# Designing a nanobody against a peptidase S24/S26 domain protein

The target is a peptidase S24/S26A/S26B/S26C domain-containing protein from the Bacteroidota/Chlorobiota group.

Target sequence: MEKVNKTRLSGNLKKKETGTTILPLKPDLQKNNADLNNLIRYKPDNSFLIRVSGDSMINAGISSGDIVLVNKSAKAEDGDIIMASVNDNLVIKRLKQCNGSCIMLMPENNDYENIKIHSEDKFEICGVVTTVIKMF

Starting nanobody, numbered sequentially along the chain: EVQLLESGGGLVQPGGSLRLSCAASGRESHPALMAWFRQAPGKERELVSEIWMNSVTRYADSVKGRFTISRDNSKNTLYLQMNSLKPEDTAVYYCNARSFDSVSSEHYWGQGTLVTVSS

Folding the sequences together gives this model.
Amino acid sequence: MEKVNKTRLSGNLKKKETGTTILPLKPDLQKNNADLNNLIRYKPDNSFLIRVSGDSMINAGISSGDIVLVNKSAKAEDGDIIMASVNDNLVIKRLKQCNGSCIMLMPENNDYENIKIHSEDKFEICGVVTTVIKMF
Amino acid sequence: EVQLLESGGGLVQPGGSLRLSCAASGRESHPALMAWFRQAPGKERELVSEIWMNSVTRYADSVKGRFTISRDNSKNTLYLQMNSLKPEDTAVYYCNARSFDSVSSEHYWGQGTLVTVSS
Repeated sequence: MEKVNKTRLSGNLKKKETGTTILPLKPDLQKNNADLNNLIRYKPDNSFLIRVSGDSMINAGISSGDIVLVNKSAKAEDGDIIMASVNDNLVIKRLKQCNGSCIMLMPENNDYENIKIHSEDKFEICGVVTTVIKMF
Repeated sequence: EVQLLESGGGLVQPGGSLRLSCAASGRESHPALMAWFRQAPGKERELVSEIWMNSVTRYADSVKGRFTISRDNSKNTLYLQMNSLKPEDTAVYYCNARSFDSVSSEHYWGQGTLVTVSS
């Protein structure tokens, strides 16, 4: 059936449309929250911005030079991306709690090792990373 | 907040045994990581052993095979069984519990209990 072949070719051609769909923001976000600080929920009393250096979180969408928003008042939970100090070194990693058997700081990059936290380590959670701002 | 109270220290002869206890009280949450540290006169405080809530343990090389850490989660109590004691084990022994959330990332320490192994 020639239509079957044309339908498959037409279906393939329809799949050649753009890979990007444009969806507008909800009306209340466009009118009531034009302020970027409100959009990202930035408040200086509970949050701060830092610039990332390095690529250990590249597979979580955080590249060197990106800006992250850190909420210092939020409780860190399993699976959160956090900023922490480990033996006087500041890091951004994913927190894994191992169902009560560990605390690990996990890179999102296969080229880096996990960091397991032990009792003698100097360790402090500085806050939860909630937003990445990527500048082009 | 967690309060820690050690007991069981004392004077013992070389080759002897002691059992240390540490009662944890305070907040409703149980510490995920508890440990024993020790500090001999003129030395830095060092890890002796640690234990996680699920009983995964780690020991300093100097005490492996002689010391056993355990915890009773129902009583919120940490133990250290010390066998084959040596004069080098003489120290103040401290109970430690560790918070891991961003609100409290502090160690909680007991006041310590003295262990003296006479030579």

All structures and binding effects here are computed predictions, not measurements.

## 1. p.Glu50Asp

Q: Binder Glu50, in CDR2, hydrogen-bonds to target His118 and Ser119, close to the like-charged Glu120. Is binding tighter or looser after p.Glu50Asp?

A: Looser, by prediction. Aspartate keeps a hydrogen bond to target Ser119 but loses those to His118 and the Ser119 backbone, probably because it is one carbon shorter. The starting design stays.

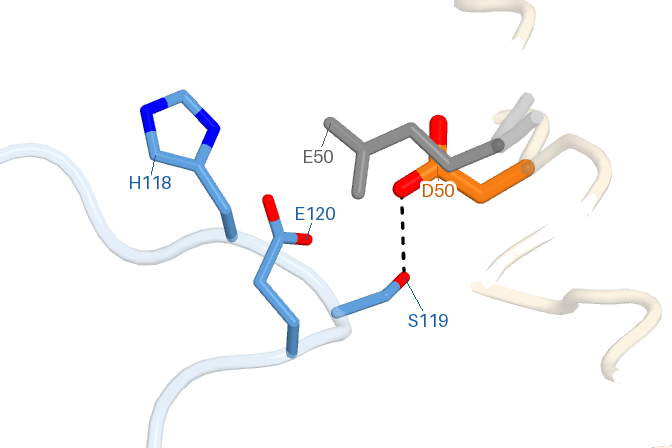
p.Glu50Asp, with the old side chain gray, the new one orange, and target His118, Ser119 and Glu120 blue. Only one of the repeated predictions is pictured each time, with dashes for its possible hydrogen bonds; the text counts only contacts that most of the models share.

## 2. p.Trp52Met

Q: Binder Trp52, in CDR2, lies against target Ser101, Cys102 and Ile103. Does p.Trp52Met make a weaker binder?

A: Yes, a far weaker one is predicted, and tryptophan stays. No reliable bound arrangement emerges, suggesting that a flexible chain replaces the flat ring poorly.

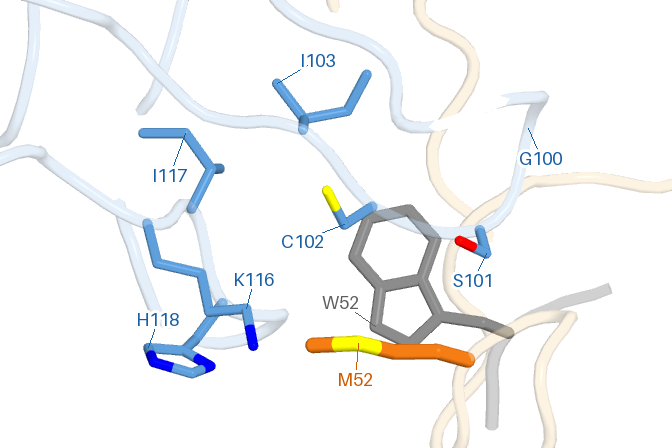
p.Trp52Met beside target Gly100 to Ile103 and Lys116 to His118.

## 3. p.Arg58Ser

Q: Binder Arg58, in CDR2, hydrogen-bonds to target His118 and forms a salt bridge with Glu120. Is p.Arg58Ser a gain-of-affinity substitution?

A: No, predicted affinity falls sharply, so arginine remains. The variant cannot be placed with confidence. Serine presumably lacks the reach and charge for those bonds.

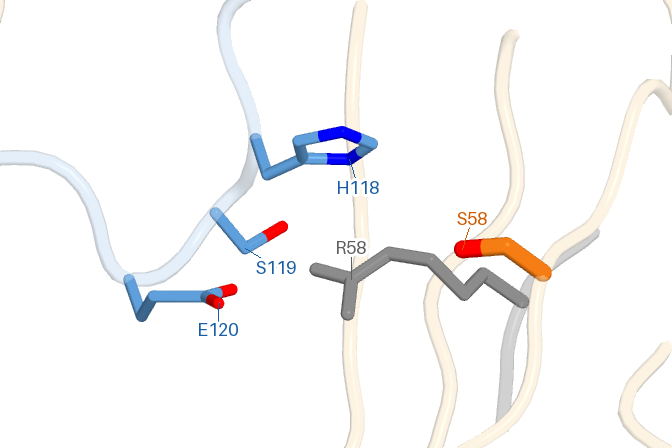
p.Arg58Ser with target His118, Ser119 and Glu120.

## 4. p.Ser102Lys

Q: Binder Ser102, in CDR3, only grazes target Ala74, Lys75, Ala76 and Ile125. What is the likely effect of p.Ser102Lys?

A: No real change is predicted, and serine is kept. Lysine merely brushes target Lys75 and Ile125, apparently too peripheral for its charge to matter.

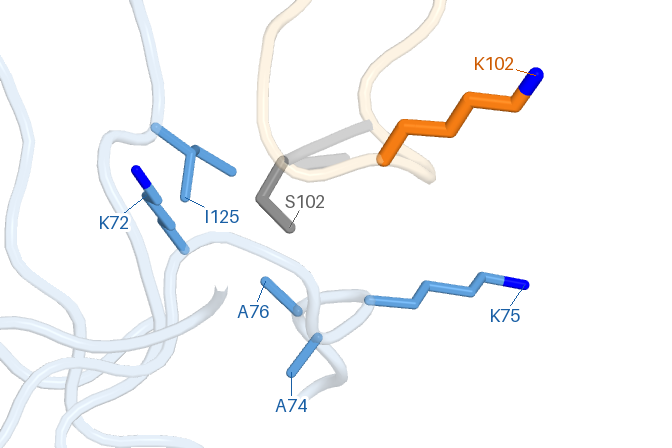
p.Ser102Lys near target Lys72, Ala74 to Ala76 and Ile125.

## 5. p.Arg27Asn + p.Glu50Asn + p.Arg98Gly + p.Phe100Lys

Q: Binder Arg27, in CDR1, has no lasting contact, while Glu50 bonds to target His118 and Ser119. In CDR3, Arg98 hydrogen-bonds to the target backbone at His118, Ser119, Asp121 and Phe123, and Phe100 rests against target Gln97 and Ile103. Do these four substitutions improve binding?

A: No, predicted binding is far worse, and none is kept. There is no convincing complex. Losing several contacting side chains is a plausible cause, but their effects cannot be separated.

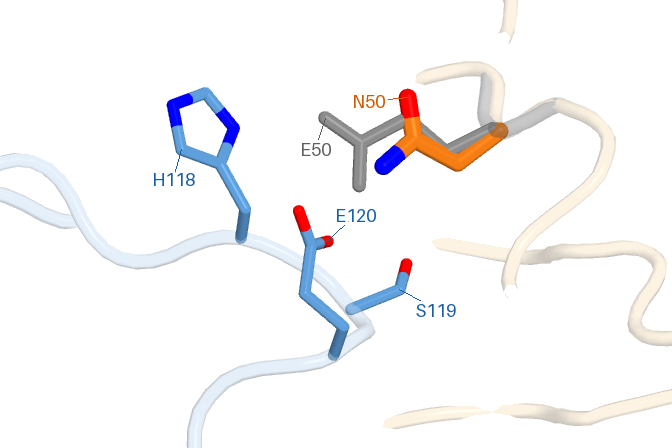
p.Glu50Asn, laid onto the earlier design's pose, with target His118 to Glu120.

## 6. p.Ser102Thr

Q: Binder Ser102 skims target Ala74 to Ala76 and Ile125. How does p.Ser102Thr fare against the best design so far?

A: About equally in the prediction, so serine stays. Threonine finds no steady partner, and binder Glu50 loses its packing against target Ser119. Position 102 again seems to contribute little.

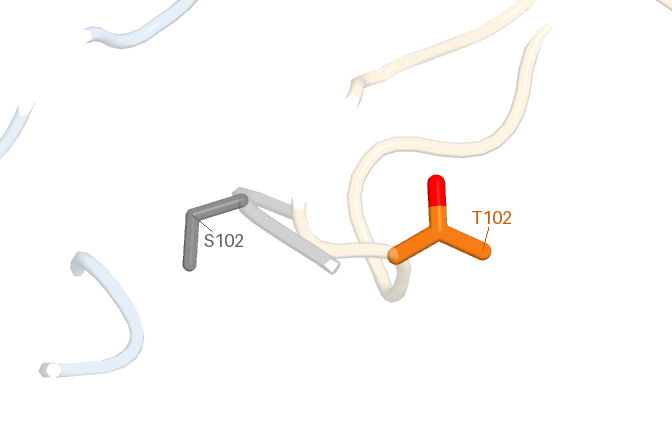
p.Ser102Thr, with the old binder laid onto the new pose and no target residue near enough to draw.

## 7. p.Glu50Tyr

Q: Binder Glu50 both touches and hydrogen-bonds to target His118 and Ser119. Tighter or looser binding after p.Glu50Tyr?

A: Much looser, as modelled, and glutamate remains. The binding position becomes uncertain. A bulky ring probably cannot reproduce the carboxylate's hydrogen bonds in this space.

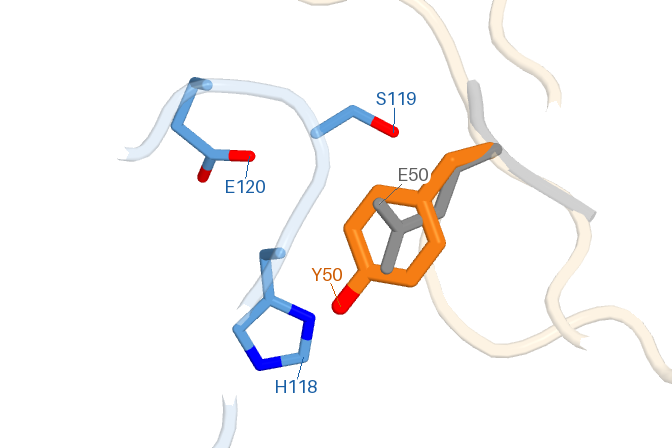
p.Glu50Tyr, laid onto the earlier design's pose, with target His118 to Glu120.

## 8. p.Ala35Gly + p.Glu50Asp + p.Ser102Gly + p.Val103Ile

Q: Binder Ala35, in CDR1, brushes target Ser119, a partner of binder Glu50. In CDR3, Ser102 makes glancing contacts and Val103 no steady ones. Does this combination weaken the binder?

A: Yes, predicted binding drops greatly, and the set is discarded. No dependable pose is found. Since p.Glu50Asp alone costs less, the others likely add to the loss, perhaps through glycine's flexibility.

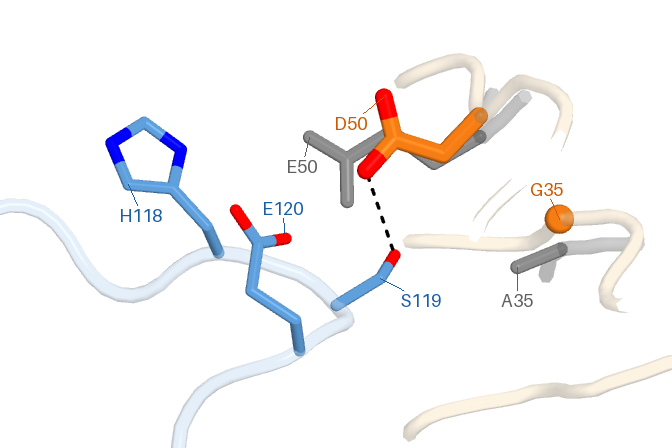
p.Ala35Gly + p.Glu50Asp with target His118, Ser119 and Glu120.

## 9. p.Asp101Phe

Q: Binder Asp101, in CDR3, lightly touches target Lys75 and Ala76. Does p.Asp101Phe bring a gain in affinity?

A: No, computed affinity is much lower, so aspartate stays. The complex is uncertain, and the faint original contacts do not explain so large a loss. A negative charge near target Lys75 may matter.

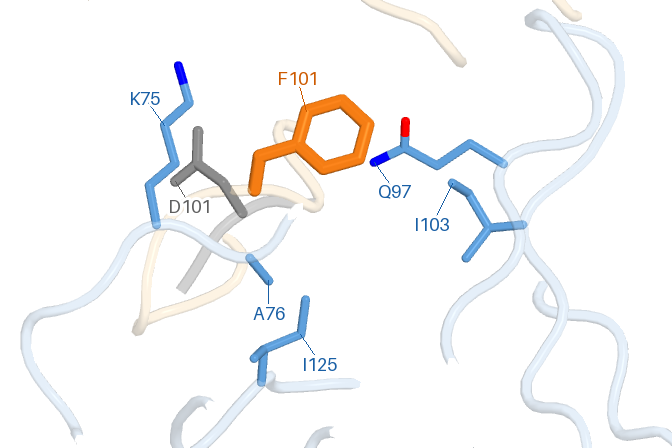
p.Asp101Phe among target Lys75, Ala76, Gln97, Ile103 and Ile125.

## 10. p.Arg58Asn

Q: Binder Arg58 engages target His118 and Glu120. What should we expect from p.Arg58Asn?

A: A predicted loss in binding, milder than with serine, and arginine is retained. Again no trustworthy pose results. Asparagine can form hydrogen bonds but probably cannot replace a long, positive side chain.

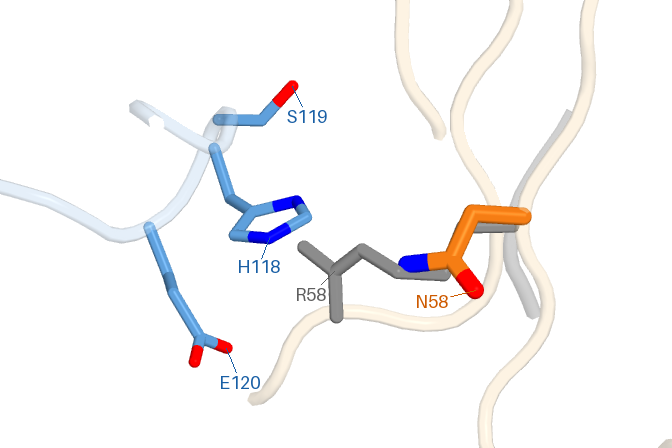
p.Arg58Asn with target His118, Ser119 and Glu120.

## 11. p.Leu33Val + p.Glu50Pro + p.Val56Ile + p.Ser105Lys

Q: Binder Leu33 (CDR1) and Glu50 both meet target Ser119. Binder Val56 (CDR2) touches target Ser101, and Ser105 (CDR3) skims target Phe123 to Ile125. Does this variant bind better?

A: No, it is predicted to bind far worse, leaving the starting design in place. It has no clear docking position. Proline's inability to make binder Glu50's bonds is a likely cause, though not an isolated one.

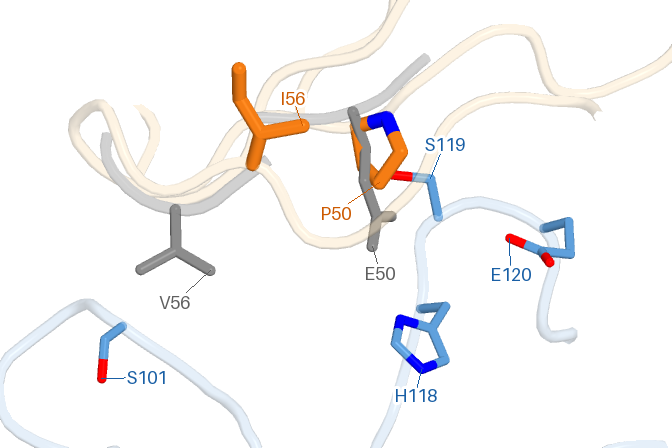
p.Glu50Pro + p.Val56Ile, laid onto the earlier design's pose, with target Ser101 and His118 to Glu120.

## 12. p.Asn54Gly

Q: Binder Asn54, in CDR2, rests against target Ser101. How does p.Asn54Gly compare with the best design so far?

A: It fares better in predicted binding and is carried forward. Binder Gly54 makes a backbone-to-backbone hydrogen bond with target Gly100. Removing the side chain probably lets the two loops approach more closely.

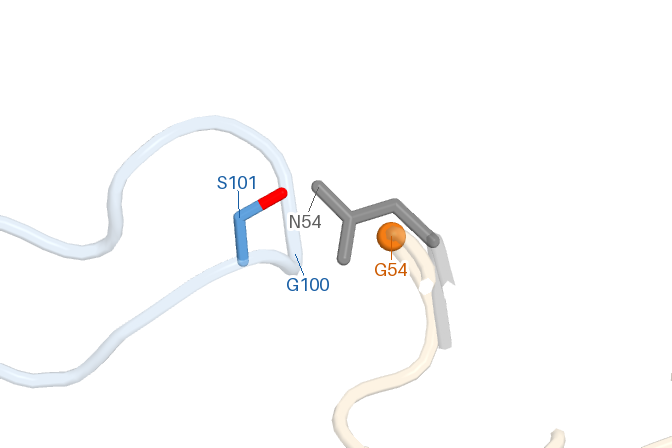
p.Asn54Gly beside target Gly100 and Ser101.

## 13. p.Trp52Phe

Q: In the design now carrying Gly54, binder Trp52 still covers target Ser101 to Ile103. Is binding tighter or looser with p.Trp52Phe?

A: Far looser, by prediction, so the variant is set aside. No reliable complex appears. The smaller ring may cover this patch too poorly with its present neighbours.

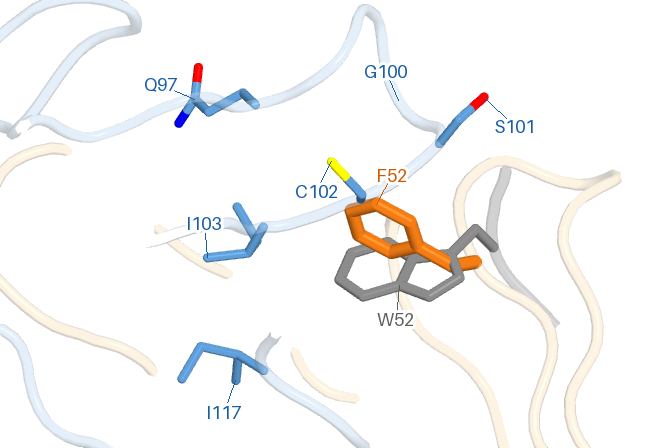
p.Trp52Phe, laid onto the earlier design's pose, with target Gln97, Gly100 to Ile103 and Ile117.

## 14. p.Gly54Lys

Q: Binder Gly54 bonds through its backbone to target Gly100. Does p.Gly54Lys make a weaker binder?

A: Yes, much weaker as computed, and glycine stays. The variant cannot be confidently positioned. A long side chain may crowd the target loop or disfavor a turn that glycine allows.

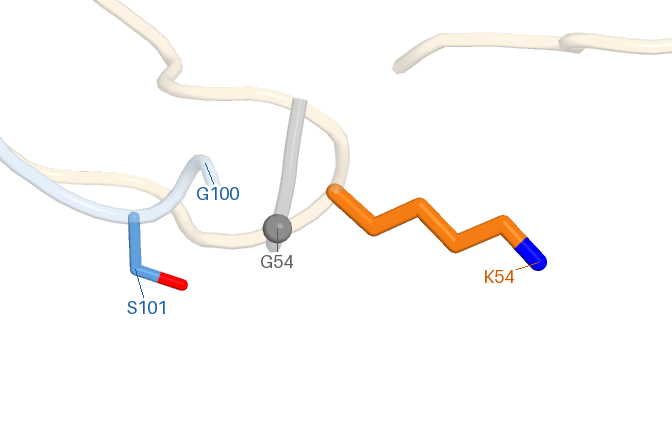
p.Gly54Lys, laid onto the earlier design's pose, with target Gly100 and Ser101.

## 15. p.Trp52Phe + p.Val56Glu + p.Glu106Gln + p.His107Thr

Q: Binder Trp52 lies on target Ser101 to Ile103, and binder Val56 on target Ser101. In CDR3, Glu106 has no steady partner and His107 grazes target Ser119 and Asp121. Is this a gain-of-affinity combination?

A: Yes, predicted affinity improves, making this the best design so far. Binder Phe52 meets target Cys102, Lys116 and His118, and binder Glu56 forms a salt bridge with that lysine. Neither new CDR3 residue holds a contact. Binder Leu33 gains contact with target His118, whose backbone bond to binder Arg98 is lost.

Because p.Trp52Phe alone is strongly unfavorable, its companions appear to compensate. The salt bridge is a candidate, but no variant isolates it.

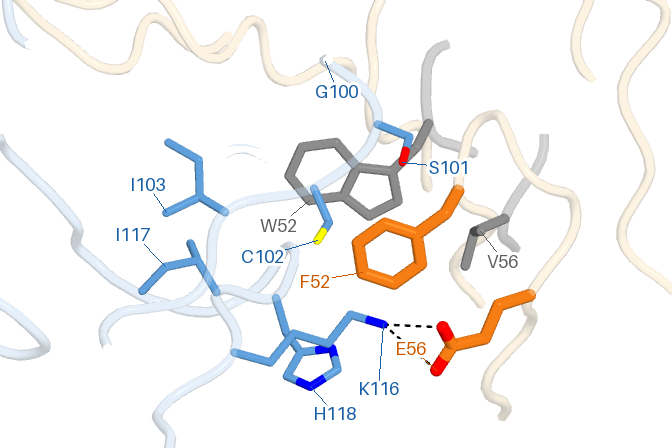
p.Trp52Phe + p.Val56Glu with target Gly100 to Ile103 and Lys116 to His118.

## 16. p.Met53Val

Q: Binder Met53, in CDR2, scarcely reaches target Ser101. What is the likely effect of p.Met53Val?

A: A large predicted gain in binding, and valine is kept. It sits against target Gly100 and adds a backbone-to-backbone hydrogen bond to it. Farther away, binder Asp101 gains a salt bridge with target Lys75, and binder Gln106 meets target Glu124. The beta-branched valine may steady CDR2 and help the whole nanobody settle.

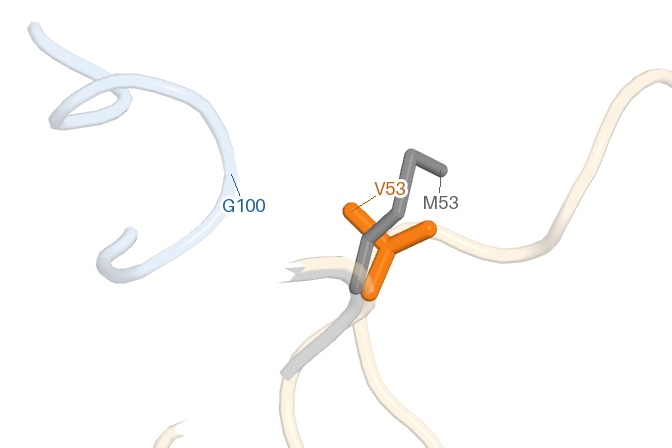
p.Met53Val, with the old binder laid onto the new pose, beside target Gly100.

## What this target wants from a binder

The best design overall carries p.Trp52Phe + p.Met53Val + p.Asn54Gly + p.Val56Glu + p.Glu106Gln + p.His107Thr. Its interface is confidently modelled, and its predicted binding is far better than the starting design's.

Final sequence: EVQLLESGGGLVQPGGSLRLSCAASGRESHPALMAWFRQAPGKERELVSEIFVGSETRYADSVKGRFTISRDNSKNTLYLQMNSLKPEDTAVYYCNARSFDSVSSQTYWGQGTLVTVSS

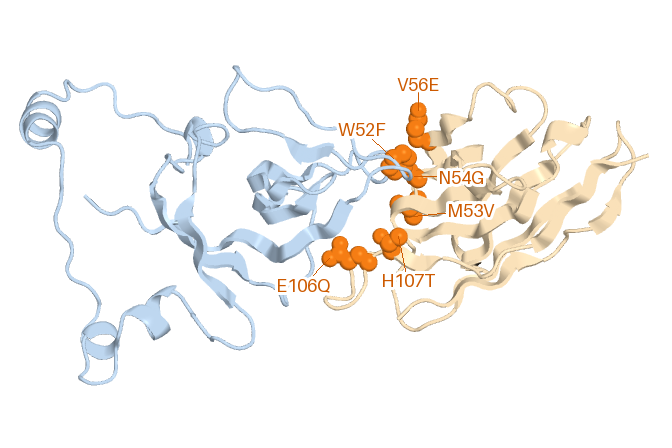
The final complex, with the target pale blue, the binder pale orange, and side chains that differ from the start as orange spheres.

At the target's His118 to Glu120 loop, the predictions favor long, charged hydrogen-bonding partners: binder Glu50 and Arg58, flanked by the hydrophobic Leu33, Phe37 and Leu47. Binder Arg98 bonds to the nearby target backbone, and binder Phe100 covers target Ile103, Phe123 and Ile125, though neither is tested alone.

At target Gly100, they favor backbone pairing through binder Val53 and Gly54. Next to these, binder position 52 suits an aromatic ring against target Ser101 to Ile103, with phenylalanine favored only alongside its accompanying substitutions. Binder Glu56 ends up against target Ser101 without its salt bridge, so that pairing appears dispensable. In CDR3, the predictions favor keeping Asp101 opposite target Lys75, while binder position 102 tolerates lysine or threonine.

They disfavor shortening or enlarging binder Glu50, replacing Arg58 with a short neutral residue, and placing methionine at 52, lysine at 54 or phenylalanine at 101.